User: The target is holo-[acyl-carrier-protein] synthase from a Thermotogota bacterium: MSGQIKGLGVDIARIERFDARMAERFLTEREREEYSSFTCEKRRKEYLAGHWAAKEAFVKALGTGFGKISPKDIEVVYDQKGVPFVIFRGESLAGKSLVSISHDGDYVVAVVVLTDDVMKM

The starting minibinder has 81 residues: DDDDNIVRIAISGDNGSEKEAEINIPALTPEDVDELKEIVIAIMREIYPEIGGDDEAILQRILDDIADIFKRIAEEVARAN

A model of the two together, with the target as the first chain:
Amino acid sequence: MSGQIKGLGVDIARIERFDARMAERFLTEREREEYSSFTCEKRRKEYLAGHWAAKEAFVKALGTGFGKISPKDIEVVYDQKGVPFVIFRGESLAGKSLVSISHDGDYVVAVVVLTDDVMKM
Amino acid sequence: DDDDNIVRIAISGDNGSEKEAEINIPALTPEDVDELKEIVIAIMREIYPEIGGDDEAILQRILDDIADIFKRIAEEVARAN
Repeated sequence: MSGQIKGLGVDIARIERFDARMAERFLTEREREEYSSFTCEKRRKEYLAGHWAAKEAFVKALGTGFGKISPKDIEVVYDQKGVPFVIFRGESLAGKSLVSISHDGDYVVAVVVLTDDVMKM
Repeated sequence: DDDDNIVRIAISGDNGSEKEAEINIPALTPEDVDELKEIVIAIMREIYPEIGGDDEAILQRILDDIADIFKRIAEEVARAN
């Protein structure tokens, strides 16, 4: 990660509160395809909760919240090692940001760290 | 100017609580990353002030995950210097 840290966002979500209708509201097309590939309901809810929390943490780190930025502007993607990163409006933020998503019981925590390279976009 | 060194912190819990903080870090060192971590932990405990039973274990796991993330951040800061 290059650049100076400028924003840090954290969001905690309950996995139980997520269902399939929410997937259509905030997941991108690519995320929905990945979501649909899971057969286990618990795994589907974890995916939804994790991606929601990451998108919330992202806009908190930016300092904007949702509004001009919609949840579908933010795509959470995993590299070959399974490490998440964000594609924001078609631009990969790998190397300019840090994303972490953790599941523990019925909770998900997401942390997003943004550098000044992202804030300048 | 001091605004170029300000780090914005924003945290929301599943209970609808939200807290924000800003810290002026003129030159981000590994020690400053630890201070950033402690601020995040303090905010988390403000959001979840009553902890017991399974909820305490879950919060501790969340705090451990946050600590691991800050360890990675400190490593990145050390590499950049």

Where do they meet?

Reply: The binder's first strand pairs with the target strand running from Lys6 to Ile12, near target Lys60. Its second helix lies across the target's sheet, over Leu98, Ser100, Ser102, Tyr107, Val109, Val111 and Val113. All structures and outcomes here are model predictions, so experiments might disagree. Each variant puts swaps into the parent, the best binder so far.

User: Do aspartate 14 to arginine and alanine 57 to leucine push affinity up or down?

Reply: Far down, by prediction. Binder Asp14 forms a salt bridge with target Arg14. Arginine loses it, perhaps repelled by the like charge, and the pose shifts. Position 57 makes no steady contact either way.

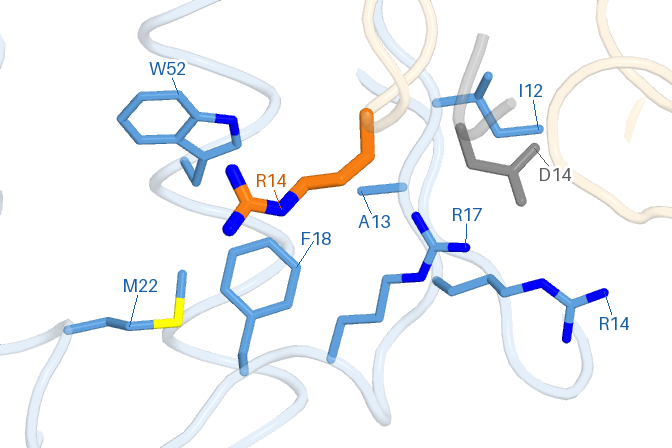
Aspartate 14 to arginine near target Ile12, Arg14 and Phe18, with the old side chain gray, the new one orange and target residues blue. Only one of the repeated predictions is pictured each time, with dashes for its possible hydrogen bonds; the description keeps to bonds found in a majority of the models.

User: Are serine 12 to aspartate, glycine 13 to isoleucine, phenylalanine 70 to tyrosine and glutamate 76 to leucine favourable or unfavourable?

Reply: Very unfavourable, as modelled, with no reliable pose. The parent's Ser12 hydrogen-bonds to target Asp11, which an aspartate might repel, but any of the four could contribute.

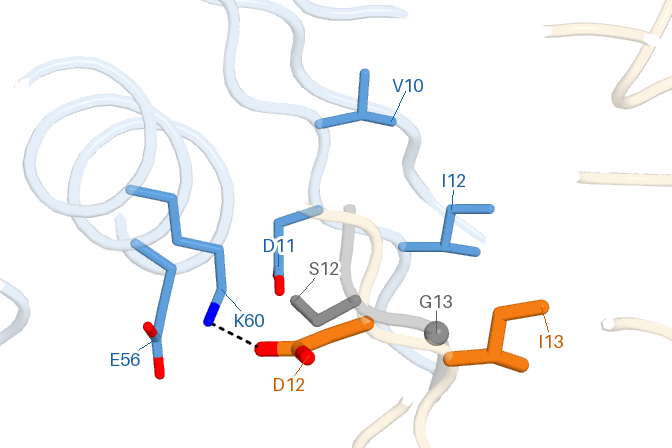
Serine 12 to aspartate and glycine 13 to isoleucine beside target Asp11, Ile12 and Lys60.

User: Could tyrosine 48 to phenylalanine and arginine 72 to lysine tighten the hold?

Reply: No, the predicted hold stays similar. Binder Phe48 settles against target Tyr107, while Lys72 gives up arginine's contact with target Leu98. The effects may be small or may cancel.

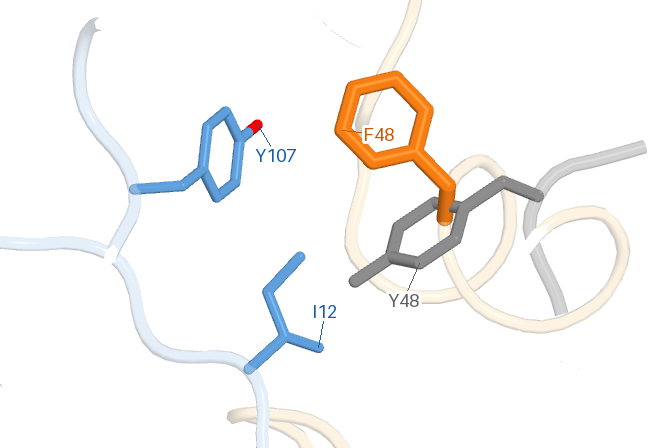
Tyrosine 48 to phenylalanine near target Ile12 and Tyr107.

User: Say we introduce isoleucine 69 to valine and arginine 72 to lysine. Gain, loss or no real change?

Reply: No real change is expected. Valine covers target Ser100 and Val111 as isoleucine does. The contact with target Leu98 and the salt bridge to target Arg14 both go, suggesting neither is essential.

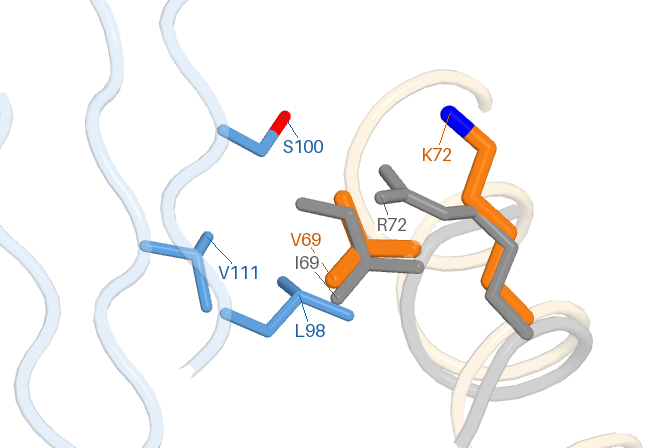
Isoleucine 69 to valine and arginine 72 to lysine over target Leu98, Ser100 and Val111.

User: Would asparagine 5 to glutamate and serine 12 to glutamate make binding worse or better?

Reply: Much worse, in the prediction. Position 5 only grazes target Lys6 either way. Binder Glu12 loses serine's backbone bonds to target Val10 and Ile12 and approaches target Asp11 and Glu56, so repulsion plausibly disrupts the strand pairing.

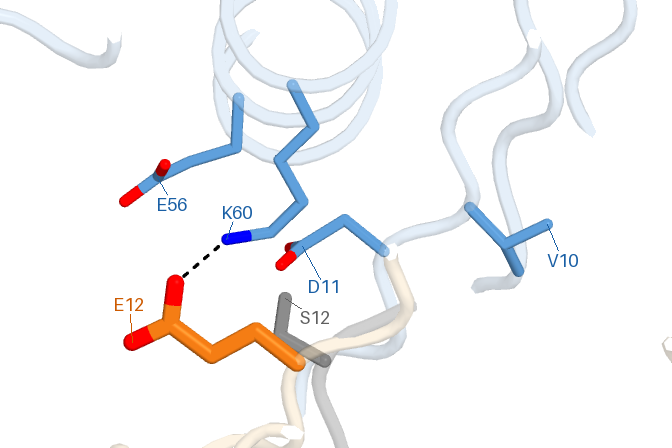
Serine 12 to glutamate among target Asp11, Glu56 and Lys60.

User: Imagine isoleucine 11 to proline, glycine 13 to isoleucine, glutamate 18 to aspartate and arginine 72 to valine. How does affinity compare with the parent's?

Reply: Computed affinity is far lower, and no dependable pose emerges. The parent's Ile11 rests on target Val10, and its Glu18 pairs with target Lys60. Proline lacks a backbone NH and could distort the binder's strand, though it isn't tested alone.

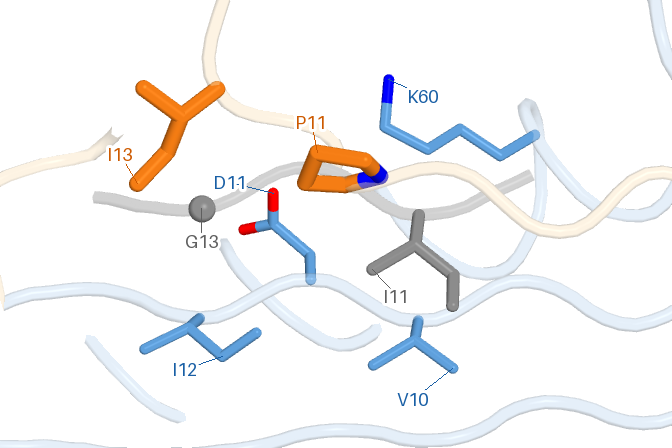
Isoleucine 11 to proline and glycine 13 to isoleucine, laid onto the parent's pose beside target Val10 and Ile12.

User: What's your view of isoleucine 58 to valine with isoleucine 69 to phenylalanine: affinity up or down?

Reply: Up, by prediction, and this becomes the parent. Binder Val58 keeps its contact with target Tyr107. Phe69 extends beyond target Ser100 and Val111 to Leu98, Val99 and Val113. A broad ring covering this largely hydrophobic patch is the likely reason.

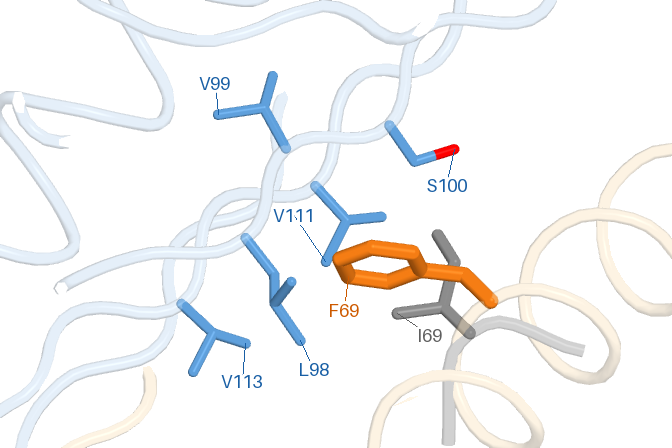
Isoleucine 69 to phenylalanine over target Leu98, Val99, Ser100, Val111 and Val113.

User: Is isoleucine 51 to alanine with valine 58 to leucine favourable or unfavourable?

Reply: Neither; it looks neutral in the model, so the parent stays. Alanine gives up isoleucine's packing against target Ile12 and Tyr107. Leucine keeps target Tyr107 and adds Asp104, possibly compensating.

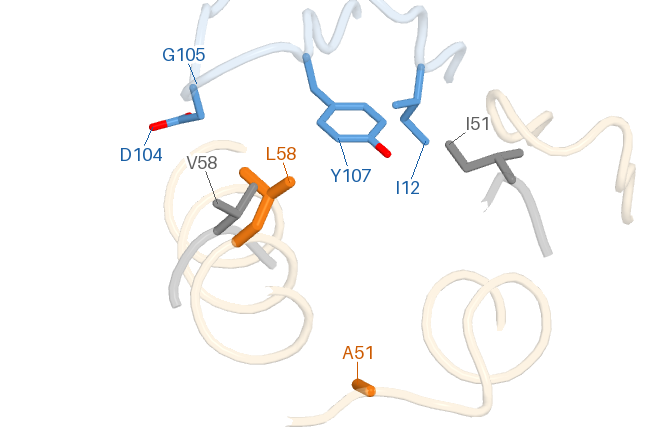
Isoleucine 51 to alanine and valine 58 to leucine near target Ile12, Asp104 and Tyr107.

User: Could arginine 8 to threonine, isoleucine 9 to valine, serine 12 to glutamate and arginine 61 to tyrosine give a tighter hold?

Reply: No, a much looser one is predicted. Binder Glu12 gains a salt bridge with target Lys60 but again sits near target Asp11 and Glu56, which probably repel it. Binder Thr8 loses a backbone bond to target Lys6, and Tyr61 forfeits the salt bridge with target Asp104.

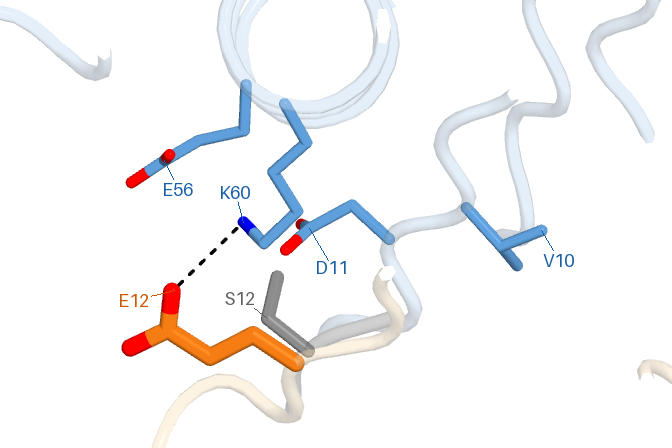
Serine 12 to glutamate beside target Val10, Asp11, Glu56 and Lys60.

User: Say we make isoleucine 9 to tryptophan and phenylalanine 69 to serine. Gain, loss or little change?

Reply: A large computed loss. Tryptophan still contacts target Leu8, but serine merely brushes target Ser100, and the pose moves. Uncovering the hydrophobic patch probably contributes.

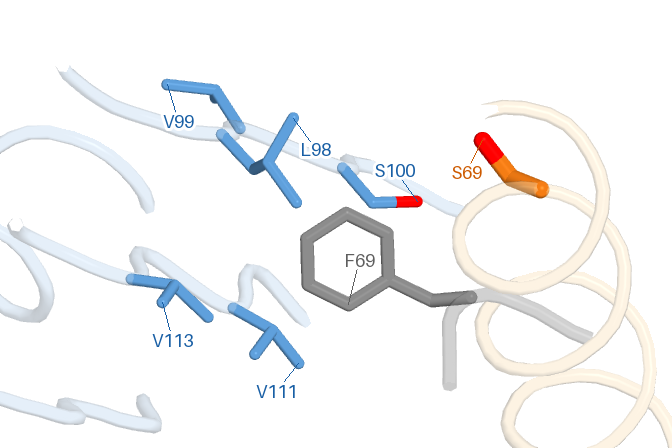
Phenylalanine 69 to serine above target Leu98, Ser100, Val111 and Val113.

User: Would valine 7 to glycine, isoleucine 11 to tyrosine, arginine 72 to methionine and glutamate 76 to aspartate be worse or better?

Reply: Far worse, as modelled. Binder Tyr11 still meets target Val10, but Gly7 loses the packing on target Ile5. Binder positions 72 and 76 lose hydrogen bonds to the backbone of target Val99 and Met1. The damage may be cumulative.

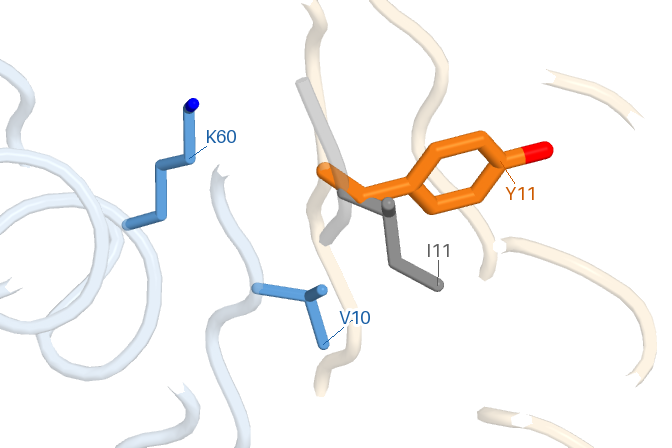
Isoleucine 11 to tyrosine near target Val10 and Lys60.

User: Picture valine 58 to isoleucine with isoleucine 73 to leucine. How does that compare with the parent?

Reply: Higher predicted affinity, making it the new parent. The restored Ile58 touches target Gly105 as well as Tyr107. Binder Leu73 keeps target Leu98 and adds Ile5 and Val113, so its shape seems to fit this nonpolar corner better.

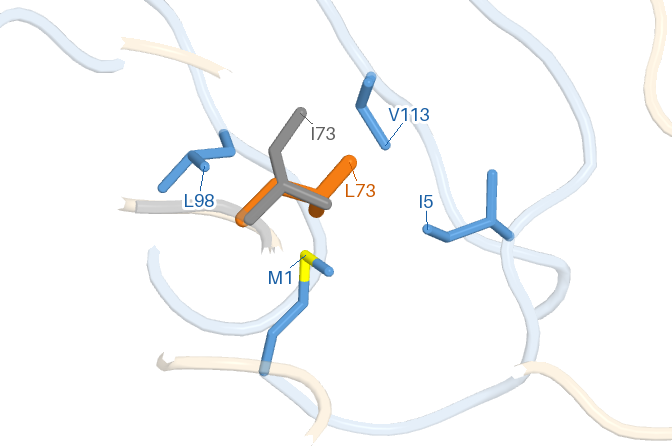
Isoleucine 73 to leucine among target Met1, Ile5, Leu98 and Val113.

User: Do isoleucine 6 to methionine, alanine 10 to lysine, phenylalanine 69 to tyrosine and leucine 73 to methionine send affinity up or down?

Reply: Sharply down, by prediction. Binder Tyr69 and Met73 hardly reach the hydrophobic patch, and Met6 loses a hydrogen bond to target Lys6. Binder Lys10 keeps its strand pairing but puts positive charge by target Lys60. No single cause stands out.

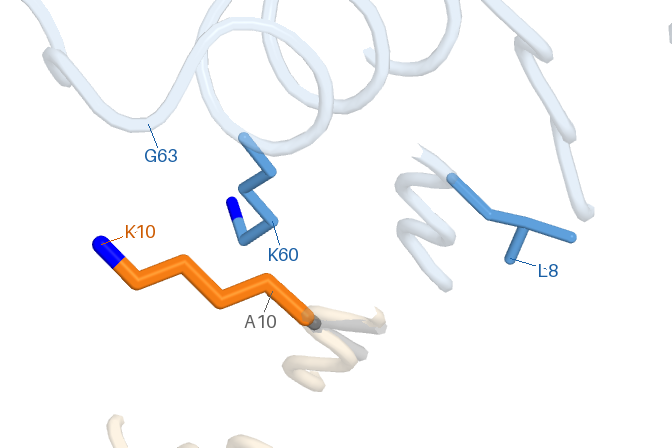
Alanine 10 to lysine near target Leu8, Lys60 and Gly63.

User: Are aspartate 3 to threonine, alanine 10 to valine, isoleucine 51 to valine and phenylalanine 69 to histidine favourable or unfavourable?

Reply: Unfavourable in the model, with a shifted pose. Binder Val10 keeps alanine's contacts, but Val51 loses target Ile12. Binder His69 hydrogen-bonds to target Ser100 while leaving its hydrophobic neighbours, apparently a poor trade.

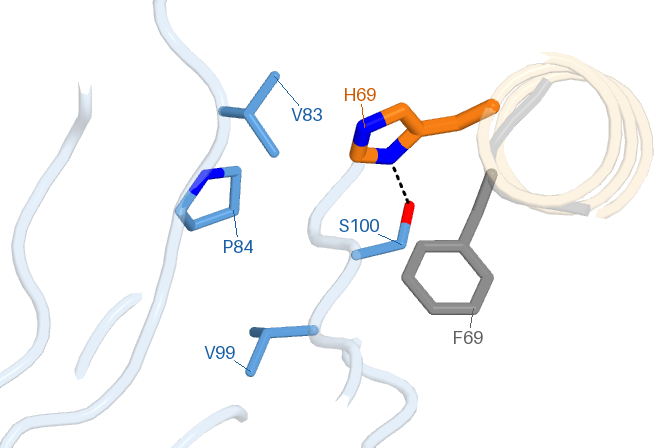
Phenylalanine 69 to histidine near target Val83, Val99 and Ser100, with the parent laid onto the variant's pose.

User: Could alanine 10 to leucine, tyrosine 48 to valine, aspartate 65 to arginine and phenylalanine 69 to methionine strengthen the hold?

Reply: No, the expected hold is far looser. Binder Met69 reaches target Val109 and Ala110 but leaves Leu98 and Val113, and binder Val48 loses target Tyr107. Arg65 removes a like-charge pairing with target Asp104, yet the lost packing may matter more.

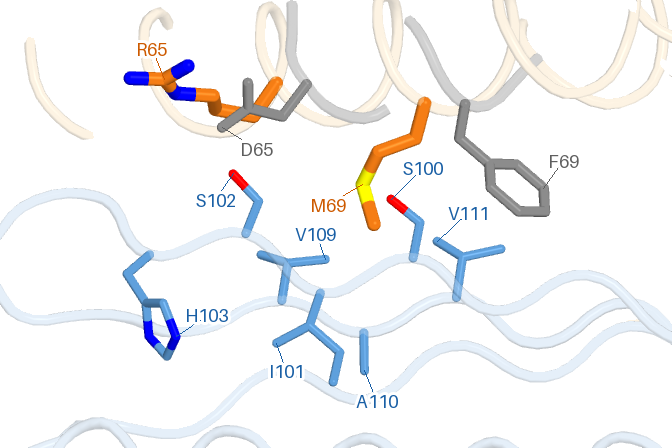
Phenylalanine 69 to methionine and aspartate 65 to arginine over target Ser100, Ser102, Val109 and Val111.

User: Say we build in valine 40 to phenylalanine, isoleucine 62 to leucine, leucine 73 to tryptophan and glutamate 76 to serine. Gain, loss or neither?

Reply: A large predicted loss, although binder Leu62 adds target Ser102 and His103. Phe40 trades target Leu8 for Val10, and Ser76 releases target Met1. Trp73 leaves target Leu98 and Val113, perhaps because it is too bulky.

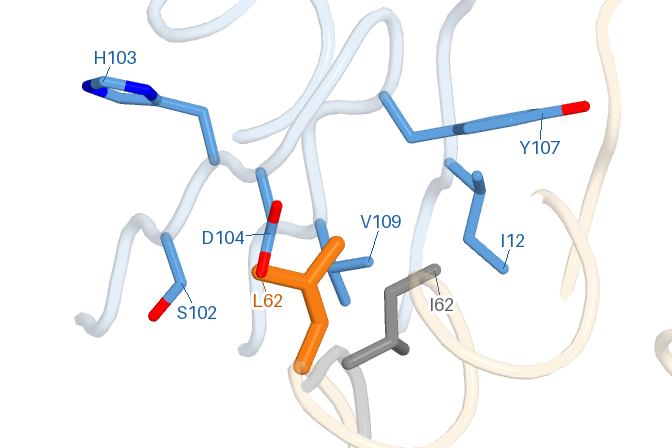
Isoleucine 62 to leucine near target Ser102, His103, Asp104, Tyr107 and Val109.

User: Would isoleucine 11 to valine, aspartate 14 to serine, leucine 28 to aspartate and glutamate 75 to alanine be worse or better?

Reply: Better, as computed, and all four are kept. Binder Ser14 gives up contacts with target Arg14 and Arg17 for a backbone bond with target Ile12, possibly extending the strand pairing. Binder Val11 stays on target Val10, Asp28 loses target Ile5, and position 75 remains out of contact. These contacts don't fully explain the gain.

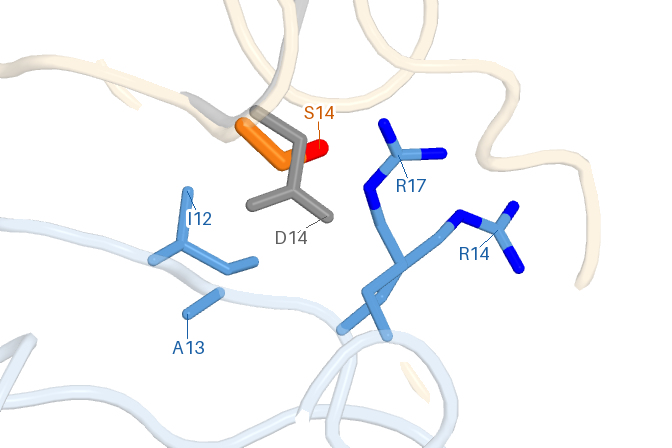
Aspartate 14 to serine beside target Ile12, Arg14 and Arg17.

User: Which design comes out best overall?

Reply: That last variant, with a confidently modelled interface and much better predicted binding than the start: DDDDNIVRIAVSGSNGSEKEAEINIPADTPEDVDELKEIVIAIMREIYPEIGGDDEAILQRILDDIADFFKRLAAEVARAN

It carries Val11, Ser14, Asp28, Phe69, Leu73 and Ala75.

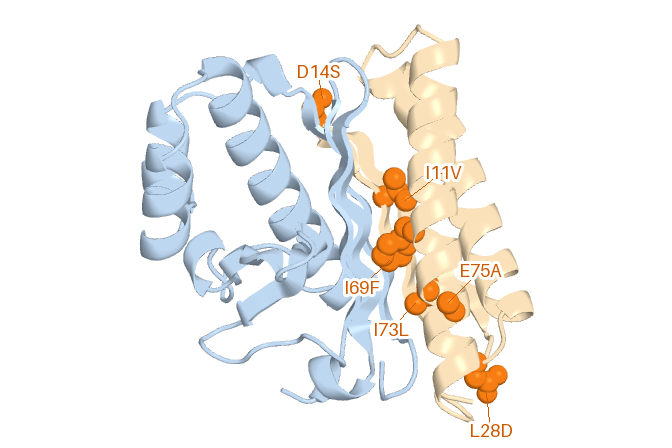
The final complex, target pale blue and binder pale orange, with side chains that differ from the start as orange spheres.

User: What does this target want from a binder?

Reply: The predictions favour an unbroken binder strand from positions 8 to 14, paired with target Lys6 to Ile12. That strand does best with small residues at 10, 13 and 14, branched hydrophobic ones at 7, 9 and 11, and serine at 12 beside target Asp11.

On the helix, they favour phenylalanine at 69 and leucine at 73 over target Leu98, Val111 and Val113. Aliphatic residues at 58 and 62 cover target Tyr107 and Val109, while Arg61, Asp65 and Glu76 supply polar contacts.

They argue against acids at binder position 12, proline in the strand, positive charge at 10 or 14, polar residues at 69 and tryptophan at 73. Every variant combines swaps, so each of these preferences remains an inference.